# Antibody swaps against a putative restriction endonuclease domain

An aspartate on a strand, with a glutamate just before it and hydrophobic residues just after, marks this site. The target is a putative restriction endonuclease domain-containing protein from Methylobacteriaceae, possibly just one domain of it, and the binder is an antibody Fv. All structures and binding changes here come from computer prediction, not experiment.

Target sequence: MLPGGLCVPIDTQTAFEPDALVYCGERLAPDAITVPEPIIVIEVISPSTKQVDIGAKLLGYFRLPSLQHYLILDTERRTVIHHRRSTGDLIETRIAASGDLSLDPPGLTLAVASLFAEP

Starting VH and VL: VH: QVQLVQSGAEVKKPGSSVKVSCKASGGSISRSRIGWVRQAPGQGLEWVGSVIPFFGTTNYARKFQGRVTITADKSSNIAYMELTSLRFEDTAVYYCARLRKTYSPYPIYLKSYYMDVWGQGTTVTVSS VL: QSALTQPPSASGSPGQSVTISCTGTYNGNGKYPSISWYQQHAGKVPKLMIFEDSKRPSGVPDRFSGSKSGNTASLTVSGLQAEDEADYYCSSYVFLRKAIVFGGGTKLTVL

A model of the two together, with the target as the first chain:
């Protein structure tokens, strides 16, 4: 794994570096390089990025008991692929180009349009 | 301490291509993101794109998508920026820079970057 | 599009303090990402002055300070000296584009 960013360790041999994350723990030390228990992970994909490991990331992130939401922001289609932890071993997936996403926990509502609004 | 040294000035005709090099010394840049920034005469700084030499991972500013290719030779510690189909508006000083990762403050950690080491710049002049 | 707006110029007399603003529009929650500031003397390469909103790299005098509140980041130069005359740029990162953005720059004149 590359140094110089926040990594989310999956197991002793696997870690990912998401584009954004949320966790509900104590503030990280200024020199922290890992976040072991995120609740939300966000990845951005575009036509210029390789998408080789989408399935591996889905499986990997949801091995973490803390992880509730994995969001994939598709800038080409301006859509969100929202994977959320459901009952049992199930992962519920919704694809949205408009409207709101409910992220509970932690109790956030995000407008899809606002995720893709340009300044 | 890492230093970035760029190739010399270039004079090019419209429609041609230019390839600028950025060699690091005093440390490896293989695992660092190397970015390219340009500045037209009398204008501000403009982002072009970046590469991580070890992985070959690139990101290009939308304005340059399709005309720019940013590469690296990790064994020689050199990054390159090639800009094709040159126009008069491409006349600028082109800088390379080493990007360092940072994150927005708790509780939402958004990945971000700043540039801690800059090359000396390469003047590219496009004229007929 | 640039989301970072700077005044085109600022000025002060030696010994005074000058503050340069960097204001942006941020969708959703009004937050700025981490802001950095660069100094560029005429004809010279940019130099990092502030990173992570308020931190100074080694070798940057402590009379340069940065802050951020709401949608506005600020660079303050106290004890203004003639050598501080330069262009100053704020910068951040747009994660949807995976691209750096710069403010338009502020020309600081020491009177």
């Amino acid at each position: 794994m590359l140094p110089g960013g926040l990594c989310v360790p999956i197991d002793t041999q696997t870690a990912f570096e998401p584009d954004a994350l949320v966790y509900c723990g104590e503030r990280l030390a200024p020199d922290a390089i890992t976040v072991p228990e995120p609740i939300i992970v966000i990845e951005v994909i575009s036509p210029s990025t390789k998408q080789v490991d989408i399935g591996a990331k889905l499986l990997g992130y949801f091995r973490l008991p803390s992880l509730q939401h994995y969001l994939i922001l598709d800038t080409e289609r301006r859509t969100v692929i929202h994977h959320r932890r459901s009952t049992g071993d199930l992962i519920e997936t919704r694809i949205a180009a408009s409207g709101d996403l409910s992220l509970d926990p932690p109790g956030l509502t995000l407008a899809v349009a606002s995720l893709f609004a340009e300044p | 301490q890492v230093q970035l040294v760029q190739s010399g000035a270039e004079v090019k005709k419209p429609g041609s291509s230019v390839k600028v090099s950025c060699k690091a010394s005093g440390g490896s840049i293989s695992r660092s993101r190397i970015g390219w920034v340009r500045q037209a005469p009398g204008q501000g700084l403009e982002w072009v794109g970046s590469v991580i030499p070890f992985f070959g991972t690139t990101n290009y500013a939308r304005k340059f998508q399709g005309r720019v290719t940013i590469t690296a030779d990790k064994s020689s510690n050199i990054a390159y920026m090639e800009l094709t189909s040159l126009r008069f508006e491409d006349t600028a000083v082109y800088y390379c820079a080493r990007l360092r990762k940072t994150y927005s403050p708790y509780p939402i950690y958004l990945k971000s970057y700043y540039m801690d080491v800059w090359g000396q710049g390469t003047t590219v002049t496009v004229s007929s | 599009q640039s989301a970072l707006t700077q005044p085109p110029s600022a000025s002060g007399s030696p010994g005074q303090s000058v503050t340069i603003s960097c204001t942006g529009t941020y969708n959703g929650n009004g937050k700025y990402p981490s802001i950095s500031w660069y100094q560029q003397h005429a004809g010279k390469v940019p130099k990092l002055m502030i990173f992570e909103d308020s931190k100074r790299p080694s070798g940057v005098p402590d009379r340069f300070s940065g802050s951020k509140s709401g949608n506005t980041a600020s660079l303050t130069v106290s004890g203004l000296q003639a050598e501080d005359e330069a262009d100053y740029y704020c910068s951040s990162y747009v994660f949807l584009r995976k691209a750096i953005v710069f403010g338009g720059g502020t020309k600081l004149t020491v009177l």

Numbering runs sequentially along each chain. Binder residues are marked VH or VL; unmarked residues are the target's. The starting design is the first running best.

## Mutant 1: VL N27->V and K98->R

Problem: In CDR-L1, VL N27 touches A117. In CDR-L3, VL K98 salt-bridges D19 and hydrogen-bonds to the V44 backbone. What do valine and arginine, respectively, do?

Solution: The mutant ranks lower than the running best. Its placement is uncertain, and neither swap can be blamed individually.

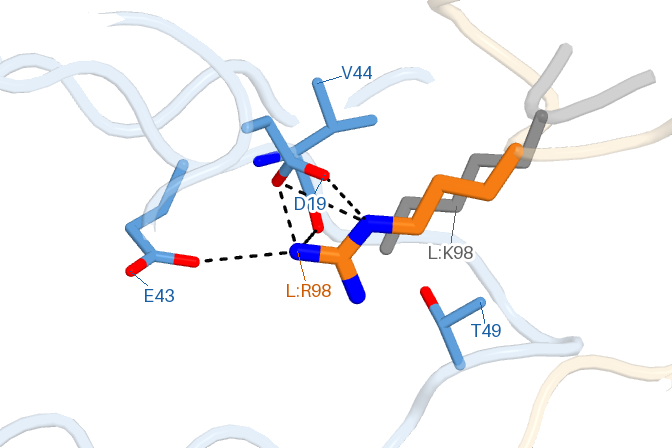
VL K98->R near D19, E43, V44 and T49, with the old side chain gray, the new one orange and target residues blue. Each close-up shows one of several predicted models, with close polar atoms joined by dashes; the discussion ignores those that don't recur across predictions.

## Mutant 2: VL R97->D

Problem: VL R97, in CDR-L3, forms a salt bridge with E118. What follows from reversing its charge?

Solution: This is a poorer predicted binder, with no reliable pose. Aspartate probably repels the glutamate that arginine attracts.

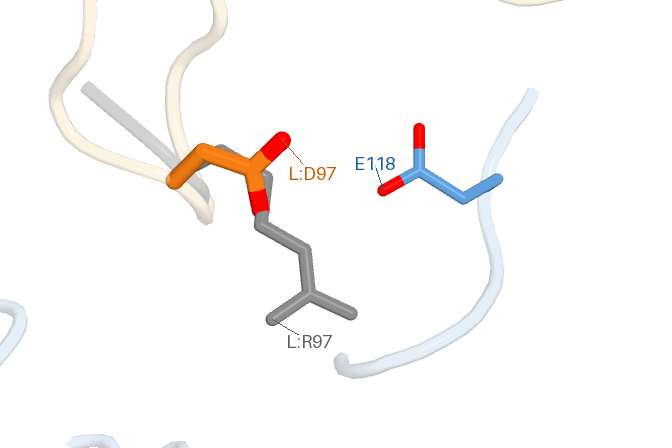
VL R97->D beside E118.

## Mutant 3: VH I52->L

Problem: VH I52, in CDR-H2, has no consistent target contact. Does leucine change anything?

Solution: The mutant ranks level with the running best and is not kept. Leucine only grazes E17, apparently adding little. Elsewhere, VH R62 loses its E118 salt bridge and VL F95 leaves L73.

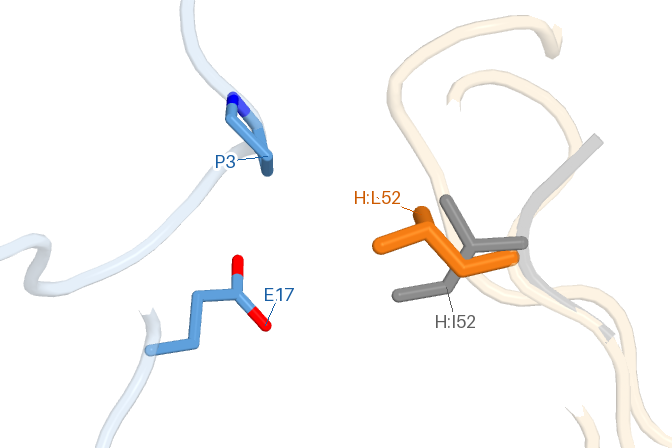
VH I52->L near P3 and E17, with the old binder overlaid on the new pose.

## Mutant 4: VH Y106->F and VL L96->W

Problem: VH Y106, in CDR-H3, rests against R27, and VL L96, in CDR-L3, against F116. How do phenylalanine and tryptophan, respectively, fare?

Solution: The pair scores below the running best, and its pose is unreliable. The missing hydroxyl or the added bulk could be responsible.

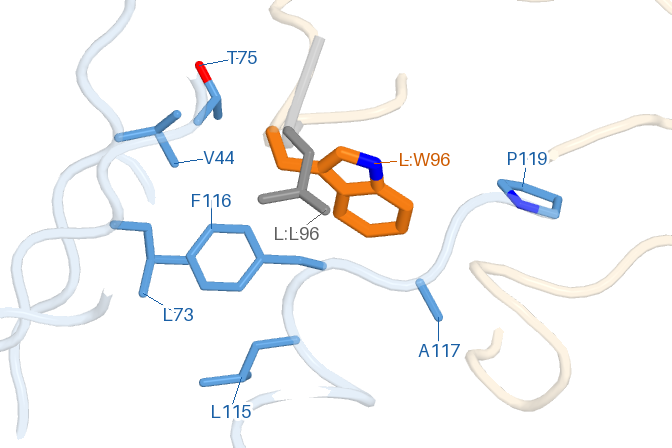
VL L96->W near L73, T75 and F116, with the mutant overlaid on the earlier pose.

## Mutant 5: VH I52->F and L110->R

Problem: VH I52 makes no lasting contact, while VH L110, in CDR-H3, touches A20. What happens with phenylalanine at the first and arginine at the second?

Solution: The mutant ranks higher and becomes the running best. VH F52 reaches P3 and VH R110 keeps the A20 contact, though VL F95 leaves L73. The ring may bridge a gap that the smaller isomers cannot, but the swaps share the credit.

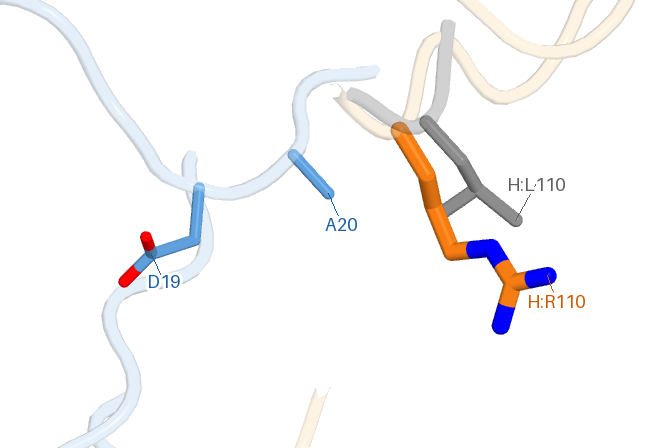
VH L110->R beside D19 and A20.

## Mutant 6: VH K101->R, VH I108->Q and VL F95->W

Problem: In CDR-H3, VH K101 touches G4 and G5 and salt-bridges E17, while VH I108 touches V22. VL F95, in CDR-L3, lies against D19, A20 and V44. How do arginine, glutamine and tryptophan compare?

Solution: The mutant is a far poorer predicted binder and cannot be placed reliably. Polar glutamine may suit V22 badly, or tryptophan may crowd its neighbours, but no swap is isolated.

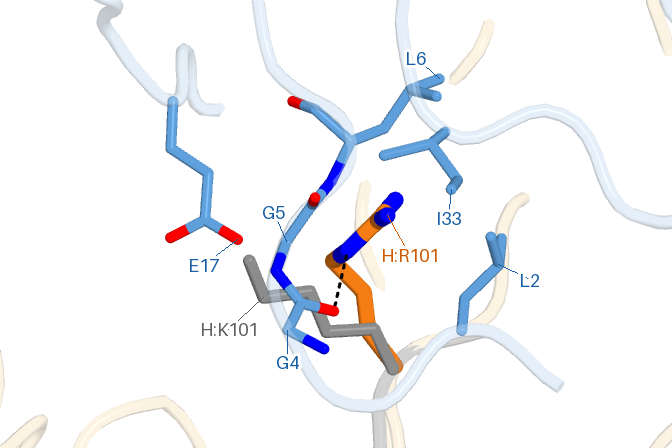
VH K101->R near G4, G5, L6 and E17.

## Mutant 7: VH I108->Y

Problem: VH I108 sits against the strand residue V22. What does tyrosine do there?

Solution: It scores below the running best. Without a dependable pose, one can only suggest that its hydroxyl is unwelcome on this hydrophobic surface.

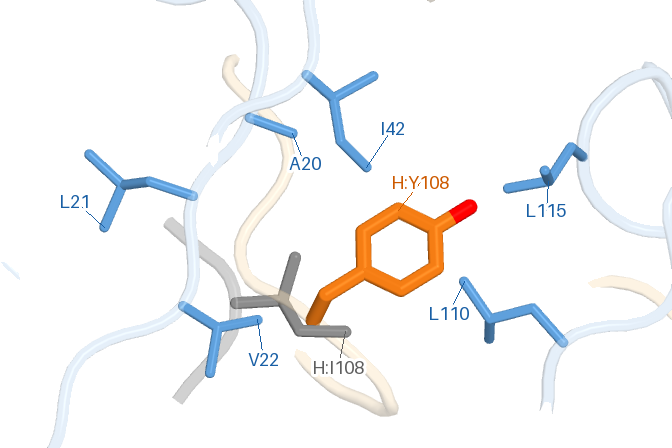
VH I108->Y near V22, I42 and the target's L110.

## Mutant 8: VH R31->N, K101->S and I108->F

Problem: VH R31, in CDR-H1, touches P3. VH K101 bonds to the G4 backbone and to E17, and VH I108 meets V22. What do asparagine, serine and phenylalanine bring?

Solution: This better predicted binder becomes the running best. VH N31 makes a backbone hydrogen bond with G4, VH F108 covers V22 and the target's L108, and VH Y106 bonds to the C24 backbone. VH S101 only brushes G4 and G5, and VH K111 loses its D19 salt bridge. Added packing and backbone bonds plausibly outweigh the lost charge pairs, though no single swap earns the credit.

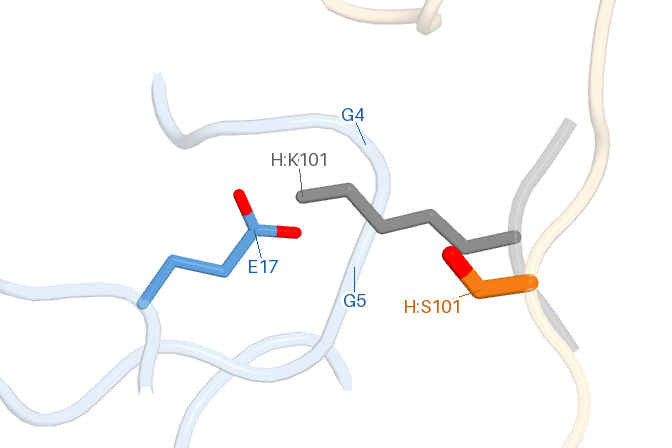
VH K101->S near G4, G5 and E17.

## Mutant 9: VH S101->T

Problem: VH S101 lightly touches G4 and G5. Does threonine's extra methyl matter?

Solution: The mutant scores about the same, so serine stays. VH T101 hydrogen-bonds to the backbone of L2, P3 and G4, while VH Y106 loses its C24 bond. These changes may offset each other.

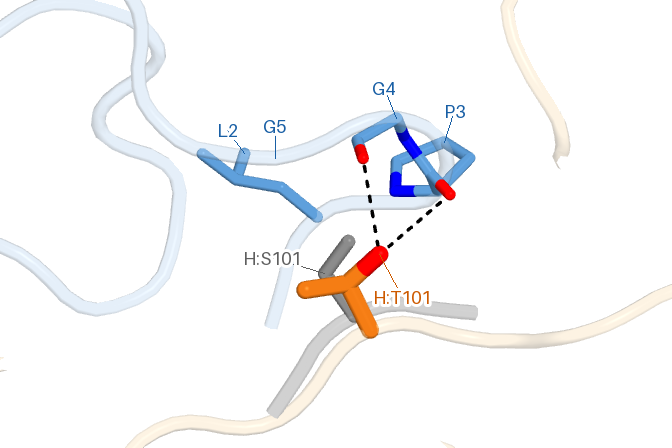
VH S101->T beside L2, P3, G4 and G5.

## Mutant 10: VH N31->D and S101->Q

Problem: VH N31 touches P3 and bonds to G4, a residue that VH S101 skims. How do aspartate and glutamine, respectively, fare?

Solution: Together they rank lower. VH D31 keeps the same contacts and VH Q101 bonds to the L6 backbone, but VH F52 leaves G4, and VH Y106 loses its Y23 contact and C24 bond. Those losses may matter, as may extra negative charge facing an acidic site.

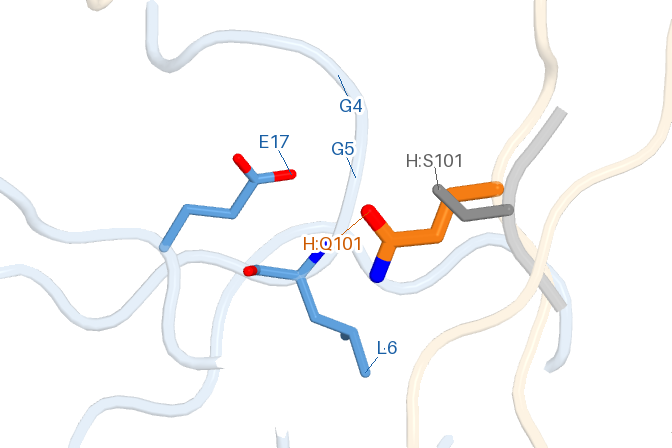
VH S101->Q near G4, G5, L6 and E17.

## Mutant 11: VL K98->R

Problem: VL K98 nestles among D19, V44 and T49, bonding to the D19 carboxylate and V44 backbone. What does arginine do on its own?

Solution: The mutant scores far below the running best. Both polar links survive, but the close packing disappears. The broad guanidinium group probably fits this niche poorly, consistent with mutant 1.

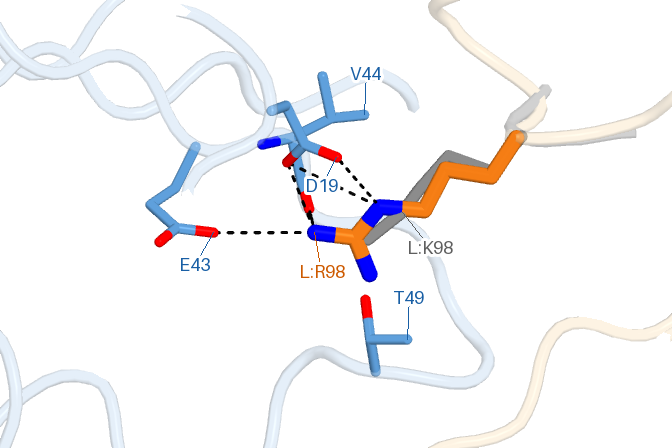
VL K98->R among D19, E43, V44 and T49.

## Mutant 12: VH F55->Y, VH Y113->I and VL N27->Y

Problem: VH F55, in CDR-H2, touches A15. VH Y113, in CDR-H3, grazes E17, and VL N27 grazes S114, A117 and E118. What comes of these three swaps?

Solution: The result is a poorer predicted binder. VH Y55 bonds to the A15 and F16 backbone, VH I113 has no steady contact, and VL Y27 just reaches P119. VH Y103 shifts its backbone bond from L6 to P18, and VH Y109 leaves L6. That rearrangement may cost more than the new bonds supply.

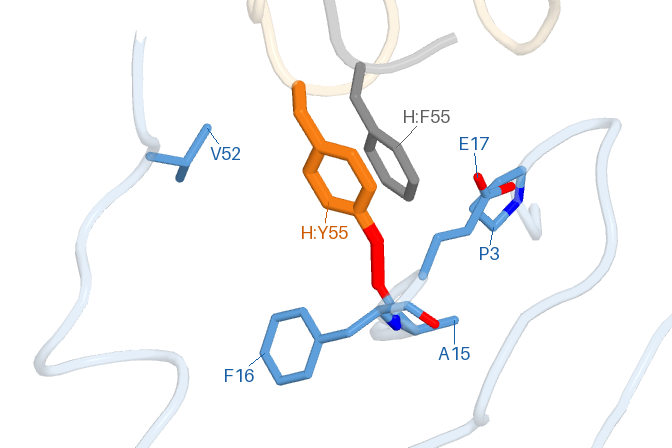
VH F55->Y near P3, A15, F16 and E17.

## Mutant 13: VH Y109->M

Problem: VH Y109, in CDR-H3, contacts L6, L21, Y23 and L28, and pairs with the L21 backbone. How does methionine compare?

Solution: Methionine ranks lower. It keeps the L21 bond but misses L6, and the bonds from VH P107 to Y23 and VH Y106 to C24 vanish. The rigid ring probably helps seat this stretch of loop.

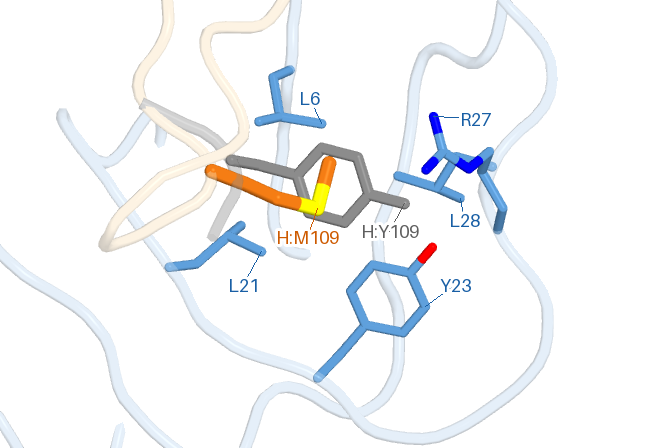
VH Y109->M among L6, L21, Y23 and L28.

## Mutant 14: VH P107->T

Problem: VH P107, in CDR-H3, makes a backbone hydrogen bond with Y23. What happens with threonine?

Solution: The mutant ranks far lower. The bond is gone, VH T107 only skims V22 and the target's L110, and VH Y106 leaves Y23 and C24. Proline's restricted backbone likely shapes the loop for pairing.

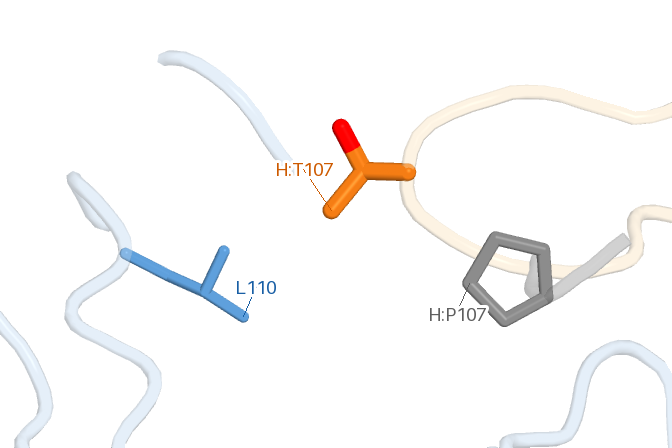
VH P107->T near the target's L110, with the old binder overlaid on the new pose.

## Mutant 15: VH N31->F, T57->R and K111->N

Problem: VH N31 meets P3 and G4, while VH T57, in CDR-H2, has no steady contact. VH K111, in CDR-H3, salt-bridges E17 and pairs with the D19 backbone. What do phenylalanine, arginine and asparagine do?

Solution: They score below the running best. VH R57 salt-bridges E17, D19 and E43 but approaches the target's positive K57. VH F31 and VH N111 keep only their backbone bonds, and VH Y106 leaves Y23 and C24. Repulsion or these losses could explain the drop.

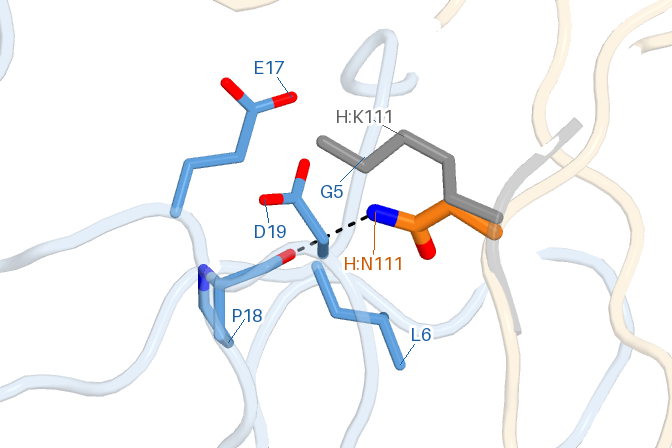
VH K111->N near E17, P18 and D19.

## Mutant 16: VH T58->P

Problem: VH T58, in CDR-H2, lightly touches T49 and K50. What is proline's effect?

Solution: Proline gives a poorer predicted binder. It rests against K50 and VH Y60 gains S48, while VL K98 loses T49. These small shifts do not clearly explain the result.

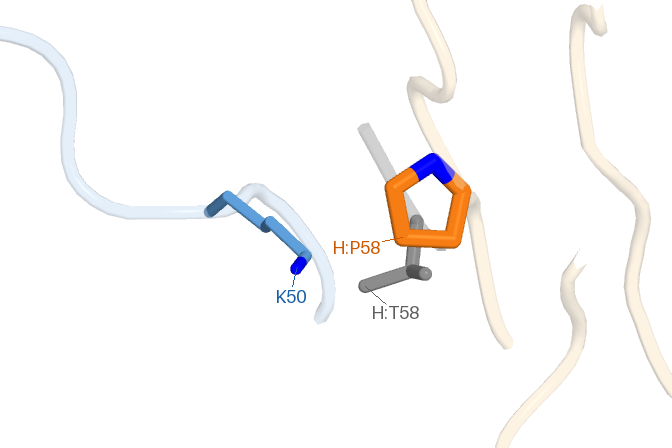
VH T58->P beside K50.

## Mutant 17: VH S101->R

Problem: VH S101 still only brushes G4 and G5. How does arginine fare here?

Solution: The mutant ranks far higher and becomes the running best. VH R101 pairs with the P3 backbone and hydrogen-bonds to the backbone of G5, P30 and A32. VH R33 gains an E17 salt bridge, although VH Y103 leaves L6 and VH Y106 loses its C24 bond. Arginine's reach and multiple donors probably let it tie two target loops together. In mutant 6, the accompanying swaps or different surroundings may have masked this benefit.

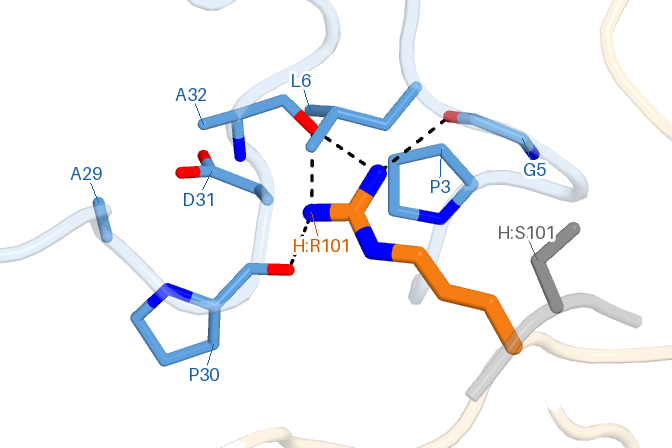
VH S101->R near P3, G5, P30 and A32.

## The final design

Mutant 17 is the overall best, ranking far higher than the start, with a confidently predicted interface. It carries VH R31->N, I52->F, K101->R, I108->F and L110->R, and VL is unchanged.

Final VH and VL: VH: QVQLVQSGAEVKKPGSSVKVSCKASGGSISNSRIGWVRQAPGQGLEWVGSVFPFFGTTNYARKFQGRVTITADKSSNIAYMELTSLRFEDTAVYYCARLRRTYSPYPFYRKSYYMDVWGQGTTVTVSS VL: QSALTQPPSASGSPGQSVTISCTGTYNGNGKYPSISWYQQHAGKVPKLMIFEDSKRPSGVPDRFSGSKSGNTASLTVSGLQAEDEADYYCSSYVFLRKAIVFGGGTKLTVL

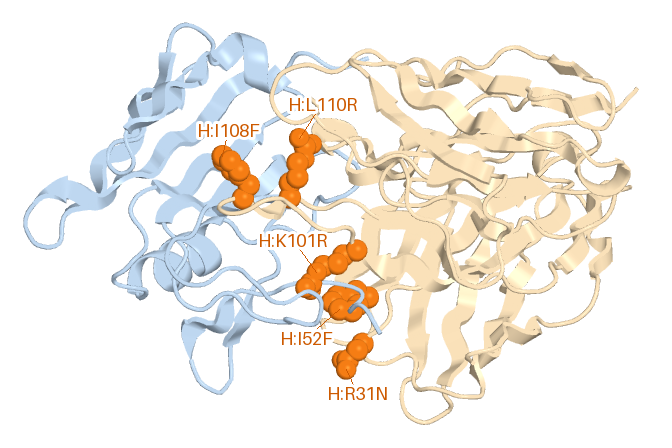
The final complex, with the target pale blue, the binder pale orange and side chains that differ from the start as orange spheres.

## What this target wants

The predictions favor a CDR-H3 that pairs its backbone with D19, L21 and Y23. This stretch prefers proline at VH 107 and tyrosine at VH 109. Phenylalanine at VH 108 appears to suit V22, though it is only tested alongside other swaps.

At the target's N-terminal loop, the clearest predicted gain comes from arginine at VH 101 bonding to backbone groups. VH N31 and VH F52 also meet this loop, without individual evidence of benefit. The acidic E17 and D19 take positive partners in VH R33, VH K111 and VL K98, with VL F95 covering V44 nearby.

The predictions disfavor arginine at VL 98, aspartate at VL 97, proline at VH 58, threonine at VH 107, tyrosine at VH 108 and methionine at VH 109. Overall, they favor side chains that add contacts while preserving the backbone pairing and the snug fit around D19.